Scientist: The target is a DUF7716 domain-containing protein from Actinomycetes, and its site mixes nonpolar side chains, charged groups and loop backbone. How does a nanobody cover such a surface while giving partners to the polar groups it strips of water?

The target sequence: MQSTLAEVLRTAAVLPWDHALYVSAGAGALTEETPVLVWDVDDVVDDGSDLPAAARALGYEYLIGIQDVRGVVENARAQRPAPTIADLLAALRYYVAHDAFISWR

The starting nanobody: QVQLVESGGGSVQPGESLRLSCQASGRGARLHYMAWYRQAPGKQRELVARISIYLDPDYGDSAWGRFTISRDNTRNTVYLQMTSLNVEDTAVYYCNGELRYRGRGRTSEEYWGRGTQVTVSS

Computed backbone of the complex, before any changes:
């Protein structure tokens, strides 16, 4: 399934827990409009790459698992009751960069 | 193999600025993380700053508001802009890079440069 980071952040709770986000290797800074592939992490080609065929065809690489995206969103909501999509993106970018949840204190 | 080459080190007076550069070359030089560490005499190596391939930085305590990390993915080069330098910033600054393999069964490879000396003295 192809989507955007904004849509994934908006719908994280209903996305399959055993899926992950994949993004272009050349994506640069992540934005709300960054295209993503949402795909089963176990549906990989048998060539040692650990990538889905769809991700390989797009030149995409693994970004983050859906369980971790849900954790990011839940943590953000625990700190701000109605976070914007921009807030959630900042939290996601922080998590990817630091392997830790953002703190807004 | 990936090679990391630092440049931009030197001797400066307190209050002055320096810009360090590190270029990655070789197969796999699109590193997921690039970073600067430093080691002063008699101290342990410490993280100064790290930046992901998605251009999100992370700063260590020593960088607090004085240093800025940036990255040019087209040149596989990371920069550290250091301002308001003081004698406690005297150290060897090391470029570091991490290549992460993605998907199921993650693994990583880590690379280090030889370091560049930064000396701050009056």
């Amino acid at each position: 399934m192809q989507s955007t980071l904004a849509e994934v952040l908006r719908t994280a709770a209903v996305l399959p827990w055993d899926h992950a986000l994949y993004v272009s290797a050349g994506a640069g800074a992540l934005t709300e409009e960054t295209p993503v592939l949402v795909w089963d992490v176990d549906d990989v080609v048998d060539d040692g790459s650990d990538l889905p065929a769809a991700a390989r065809a797009l030149g995409y690489e693994y970004l983050i698992g859906i369980q971790d995206v849900r954790g990011v969103v839940e943590n953000a909501r625990a700190q701000r009751p109605a976070p914007t999509i921009a807030d959630l993106l900042a939290a996601l970018r922080y998590y990817v960069a630091h392997d830790a949840f953002i703190s807004w204190r | 193999q990936v090679q990391l080459v630092e440049s931009g080190g030197g001797s400066v007076q307190p209050g002055e600025s320096l810009r360090l550069s590190c270029q990655a070359s070789g197969r796999g030089a699109r590193l997921h993380y690039m970073a600067w560490y430093r080691q002063a005499p008699g101290k342990q190596r410490e993280l100064v700053a790290r930046i992901s391939i998605y251009l999100d930085p992370d700063y260590g305590d020593s960088a607090w508001g004085r240093f800025t990390i940036s990255r040019d993915n087209t040149r596989n080069t990371v920069y550290l802009q250091m301002t308001s330098l003081n004698v406690e910033d005297t150290a060897v600054y090391y470029c570091n890079g991490e290549l992460r393999y993605r998907g199921r069964g993650r693994t990583s490879e880590e690379y280090w440069g030889r370091g560049t000396q930064v000396t701050v003295s009056s």

Colleague: We can follow it swap by swap, comparing each mutant with the baseline, the best design so far. All structures and effects are inferred from structure prediction, not measured. Numbering is sequential along each chain, not by an antibody scheme.

Scientist: Might a mutant with L55Y and P57E in CDR2, plus E110D in CDR3, be expected to bind more poorly?

Colleague: Yes, poorer binding is expected. Neither it nor the starting design can be placed reliably on the target, so contacts cannot say why.

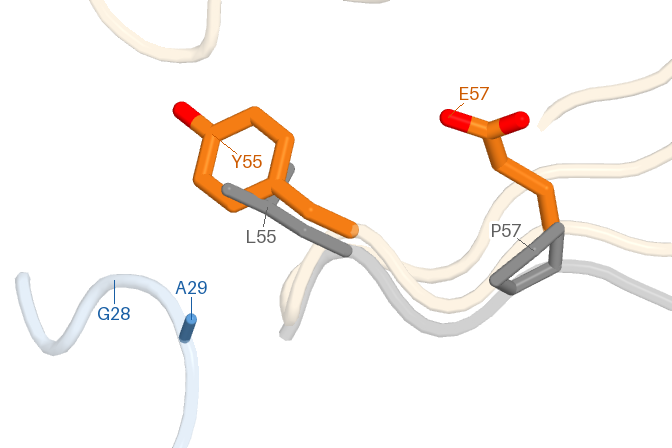
Binder swaps L55Y and P57E near target G28 and A29, with old side chains gray, new ones orange and target residues blue. Here and below, any dashes link polar atoms that lie close in one sampled model; the text follows the consensus of the predictions, so the two can differ.

Scientist: Is binding diminished by D56E, in CDR2?

Colleague: Yes, predicted binding is diminished. The swap lengthens the side chain and keeps its charge, but the docking remains too uncertain to interpret.

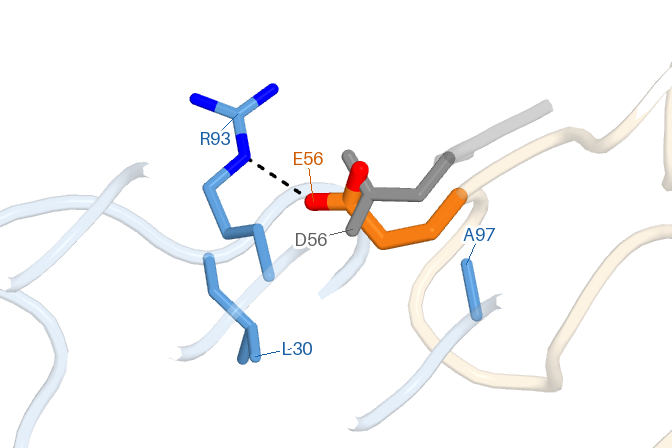
Binder swap D56E with target L30, R93 and A97.

Scientist: Does H32F, in CDR1, give better affinity than the baseline has?

Colleague: Yes, far better predicted affinity, and this becomes the baseline. The binder now adopts a definite pose, with F32 against V96 and A97 on a target helix. A nonpolar ring probably suits those aliphatic side chains better than polar histidine does.

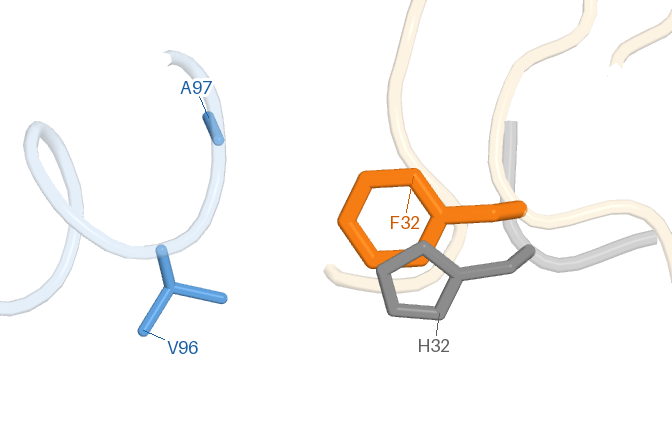
Binder swap H32F with target V96 and A97.

Scientist: True or false: F32L makes it a weaker binder.

Colleague: True, it is predicted to be far weaker. The ring that lies on target V96 and A97 is gone, and so is the reliable pose. Leucine is also hydrophobic, which suggests that size or flatness matters too.

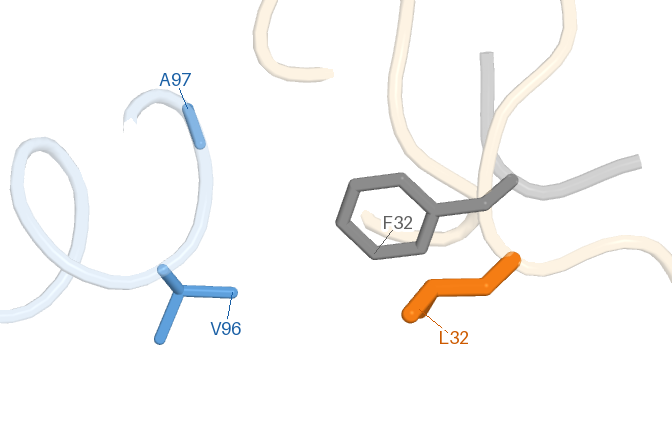
Binder swap F32L with target V96 and A97.

Scientist: Is a mutant with R50Y and D56Y in CDR2, plus R102S in CDR3, worth synthesizing for tighter binding?

Colleague: No, it is expected to bind far worse. In the baseline, binder R50 grazes target H98, binder D56 forms a salt bridge with target R93, and binder R102 rests on target Y62. The mutant has no dependable placement, and I cannot apportion blame among the swaps.

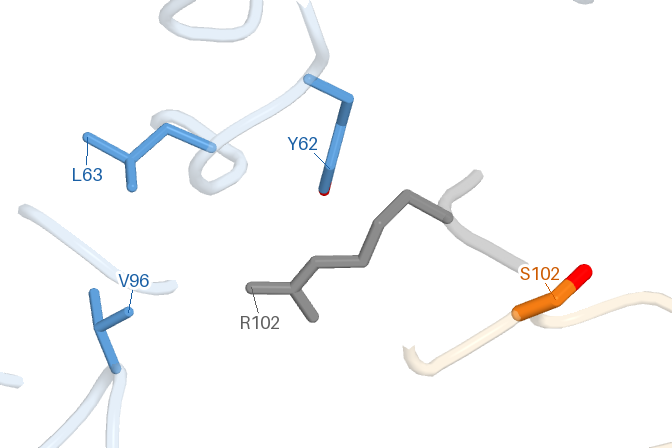
Binder swap R102S, with the mutant laid onto the earlier pose beside target Y62, L63 and V96.

Scientist: Might D56T alone be expected to weaken binding?

Colleague: Yes, much poorer binding is expected. Neutral threonine cannot replace the salt bridge to target R93, and the pose becomes uncertain. That charge pair probably helps anchor CDR2 to the helix.

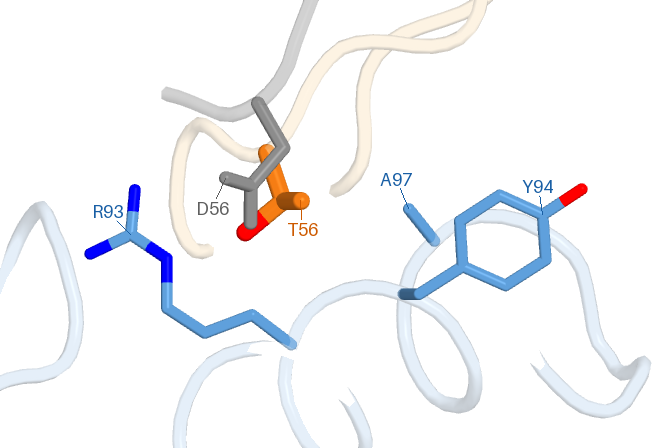
Binder swap D56T with target R93, Y94 and A97.

Scientist: Is binding diminished by S52T, also in CDR2?

Colleague: No, predicted binding is enhanced, and T52 joins the baseline. Serine makes no consistent contact, whereas threonine sits against target A97. Its extra methyl group plausibly fills a small gap beside the alanine.

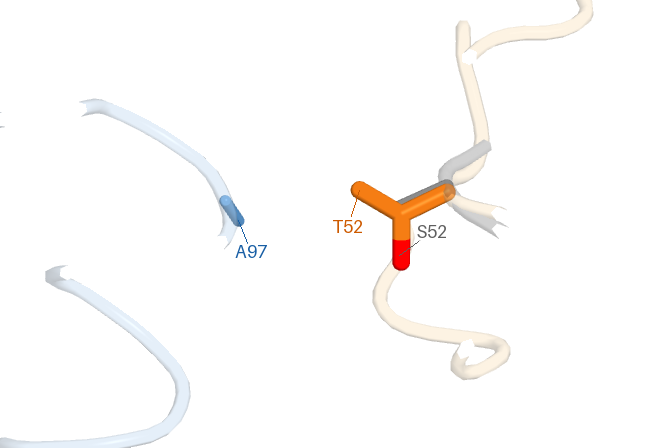
Binder swap S52T with target A97.

Scientist: Does Y33A in CDR1, with R102Y and S108T in CDR3, give better affinity?

Colleague: Yes, computed affinity is better, and all three carry forward. Binder position 33 loses its hydrogen bond to the target's A97 backbone, but binder R50 gains one there. Binder Y102 lies against target Y62, whereas R102 hydrogen-bonds to that residue's backbone and pairs with target E61. Binder R104 also loses its salt bridge to target D42, and position 108 has no steady contact either way. Aromatic packing and the R50 bond may outweigh the losses, but no swap is isolated.

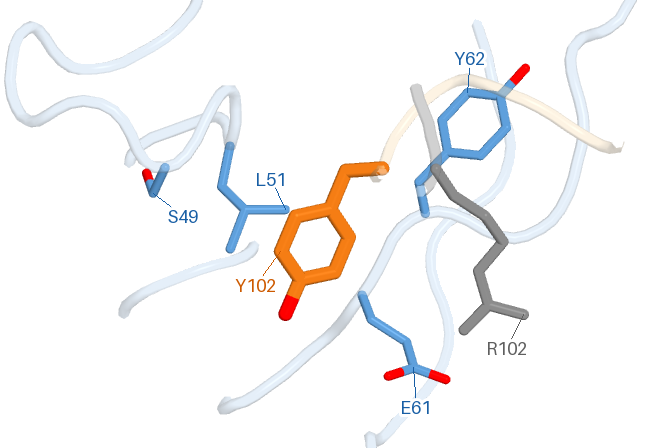
Binder swap R102Y with target S49, L51, E61 and Y62.

Scientist: True or false: combining R30N in CDR1, I53K in CDR2 and Y101F in CDR3 weakens binding.

Colleague: False; predicted binding barely shifts, so the baseline stays. Binder R30 touches target A25, hydrogen-bonds to its backbone and forms a salt bridge with target E61, while N30 only brushes E61. However, binder position 53 goes from skimming target G28 to making its own salt bridge with E61, which may compensate. Neither ring at binder position 101 makes lasting contact.

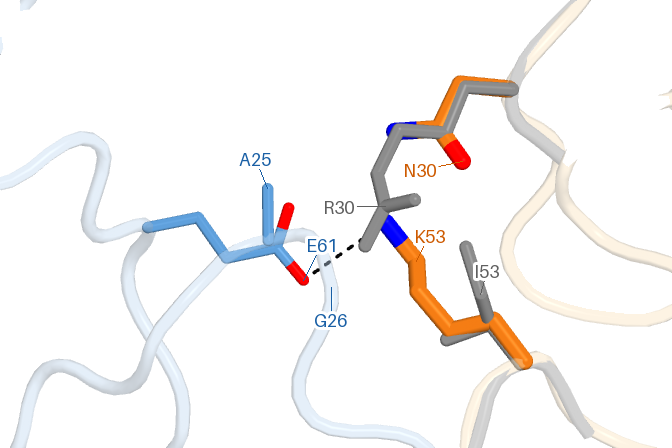
Binder swaps R30N and I53K with target A25, G26 and E61.

Scientist: Is R30S worth making if I want tighter binding?

Colleague: No, it is predicted to bind worse. Serine loses the contacts with target A25 and E61, probably because it is short and uncharged, and here no new lysine steps in.

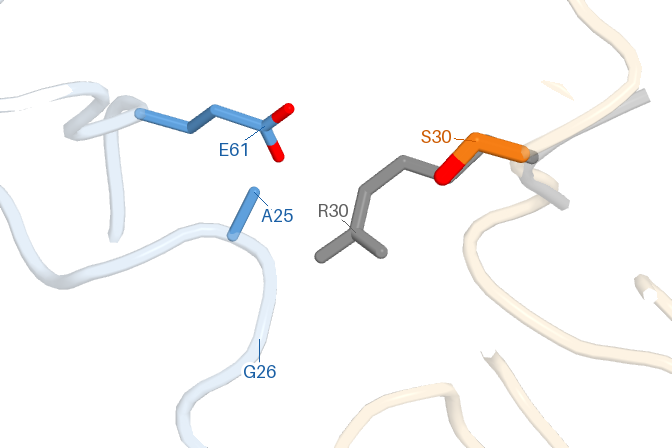
Binder swap R30S with target A25, G26 and E61.

Scientist: Would you expect Y54L, in CDR2, to bind more poorly?

Colleague: Yes, far poorer binding is expected. Binder Y54 nestles among target V23, L30, L63 and V96 and hydrogen-bonds to target E61. Leucine instead contacts target G28 and L30, with a backbone-to-backbone hydrogen bond to target A29. Those loop contacts seem a poor substitute for a ring spanning strand, loop and helix.

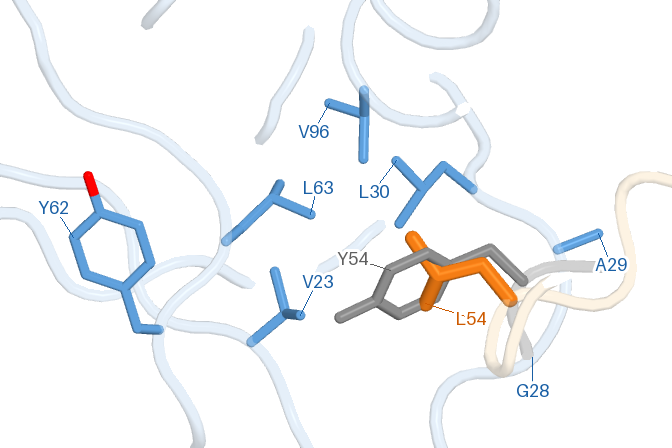
Binder swap Y54L with target V23, G28, A29, L30, L63 and V96.

Scientist: Is binding diminished with I53L and L55F in CDR2, plus L99R in CDR3?

Colleague: Yes, modelled binding is diminished. Binder L53 grazes target E61 as well as G28, binder F55 adds target A29 to the existing G28 contact, and binder position 99 still has no steady partner. These contacts do not explain the decline.

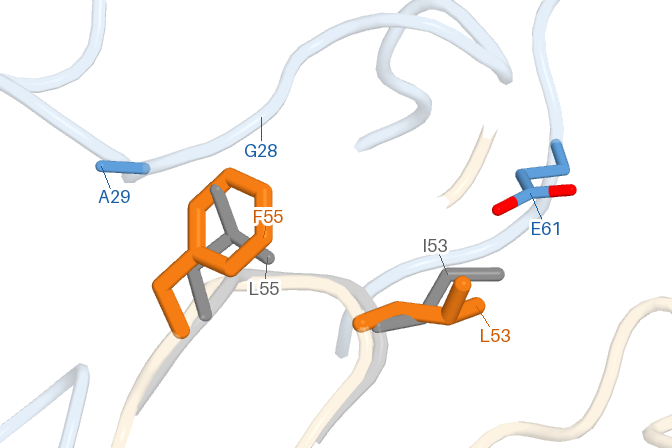
Binder swaps L55F and I53L with target G28, A29 and E61.

Scientist: Does Y54R improve on the baseline's affinity?

Colleague: No, predicted affinity is poorer. Arginine keeps contact with target L30, forms a salt bridge with target E61 and hydrogen-bonds to the target's A27 backbone, but loses target V23, L63 and V96. The polar gains apparently cannot repay the lost hydrophobic packing.

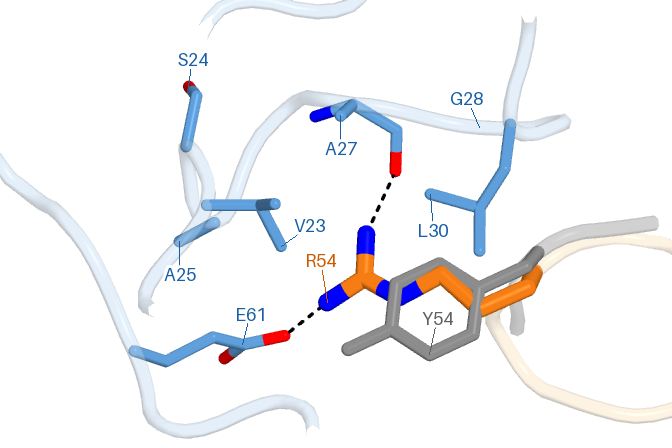
Binder swap Y54R with target V23, A27, L30 and E61.

Scientist: True or false: R30G, with R100Y and G105H in CDR3, makes a weaker binder.

Colleague: True, far weaker in the prediction. Binder G30 gives up target A25 and E61. Binder Y100 loses arginine's hydrogen bond to the target's V96 backbone and only skims target G26, A27 and V96. Binder position 105 makes no regular contact before or after. Both arginine losses may contribute, though their shares are unknown.

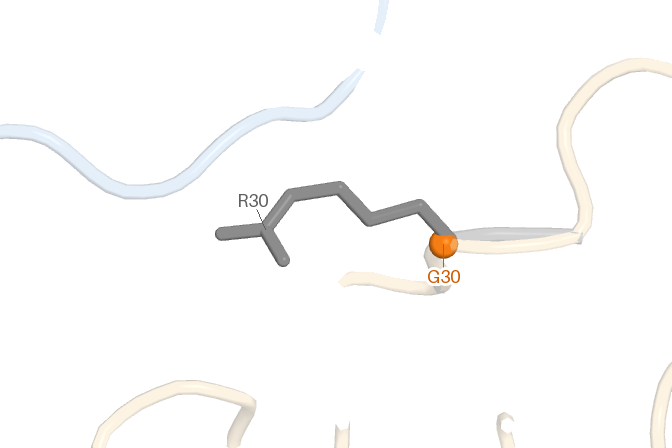
Binder swap R30G, with the old binder laid onto the new pose and no target residue near enough to draw.

Scientist: Is Y102L worth synthesizing for tighter binding?

Colleague: Probably not; predicted binding looks unchanged, and the baseline keeps Y102. Leucine trades packing against target Y62 for packing against target E61 and a backbone-to-backbone hydrogen bond with Y62. Binder R104 also touches target V41 and regains its salt bridge to target D42, so gains and losses may cancel.

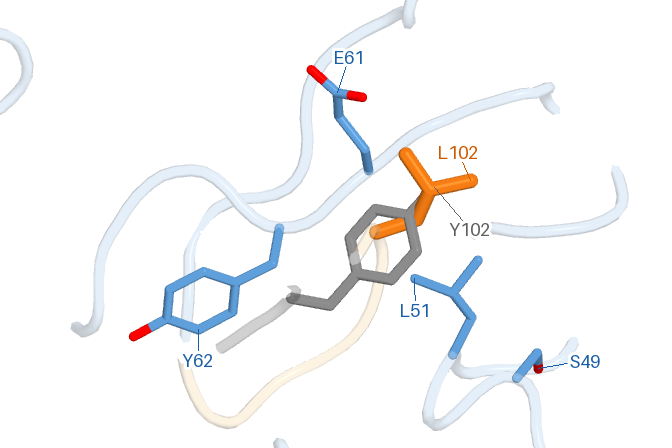
Binder swap Y102L with target S49, L51, E61 and Y62.

Scientist: Might F32M be expected to bind more poorly?

Colleague: Yes, poorer binding is expected. Both side chains rest on target V96, so the contacts alone do not explain it. Together with the leucine and histidine results, it suggests a preference for a rigid, nonpolar ring.

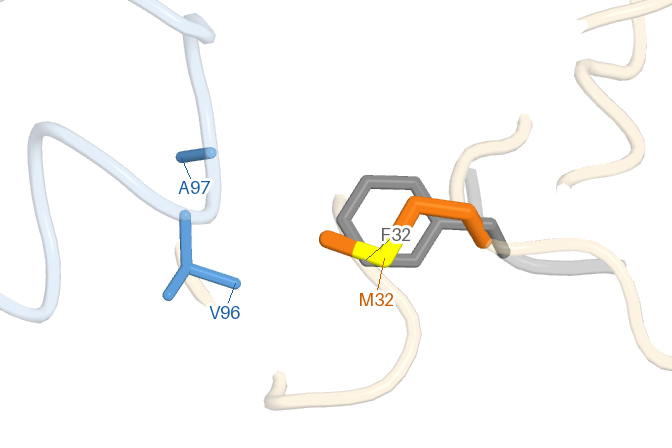
Binder swap F32M with target V96 and A97.

Scientist: Which design comes out best overall?

Colleague: The one carrying H32F, Y33A, S52T, R102Y and S108T. It is predicted to bind far better than the start, with a confidently modelled interface.

Its sequence: QVQLVESGGGSVQPGESLRLSCQASGRGARLFAMAWYRQAPGKQRELVARITIYLDPDYGDSAWGRFTISRDNTRNTVYLQMTSLNVEDTAVYYCNGELRYYGRGRTTEEYWGRGTQVTVSS

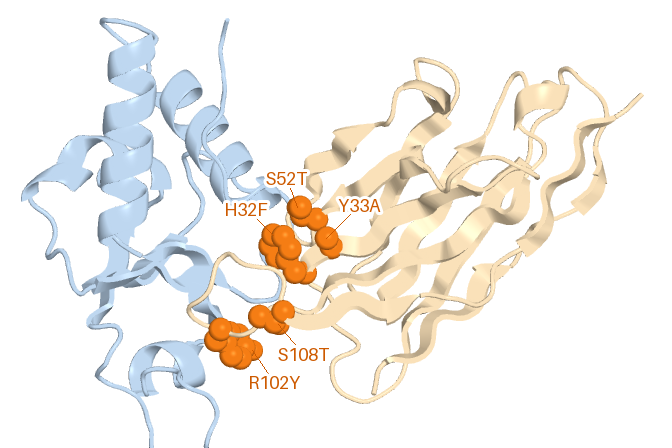
The whole final complex, with the target pale blue, the binder pale orange and side chains that differ from the start as orange spheres.

Scientist: So what does this target want from a binder?

Colleague: The predictions favor aromatic rings on its nonpolar surfaces: binder F32 against target V96, and binder Y54 among target V23, L30, L63 and V96, with a hydrogen bond to E61. They also favor threonine over serine at binder position 52, beside target A97.

Around those contacts, they favor complementary charges, with binder D56 facing target R93 and binder R30 facing target E61, although a lysine at binder position 53 may stand in for R30. Binder R50 and R100 donate hydrogen bonds to the target helix's backbone, but neither is examined alone. Binder position 102 accepts tyrosine or leucine.

The swaps to avoid, on these predictions, are those that remove the ring at binder position 32 or 54, neutralize D56, or drop R30 without offering target E61 another positive partner.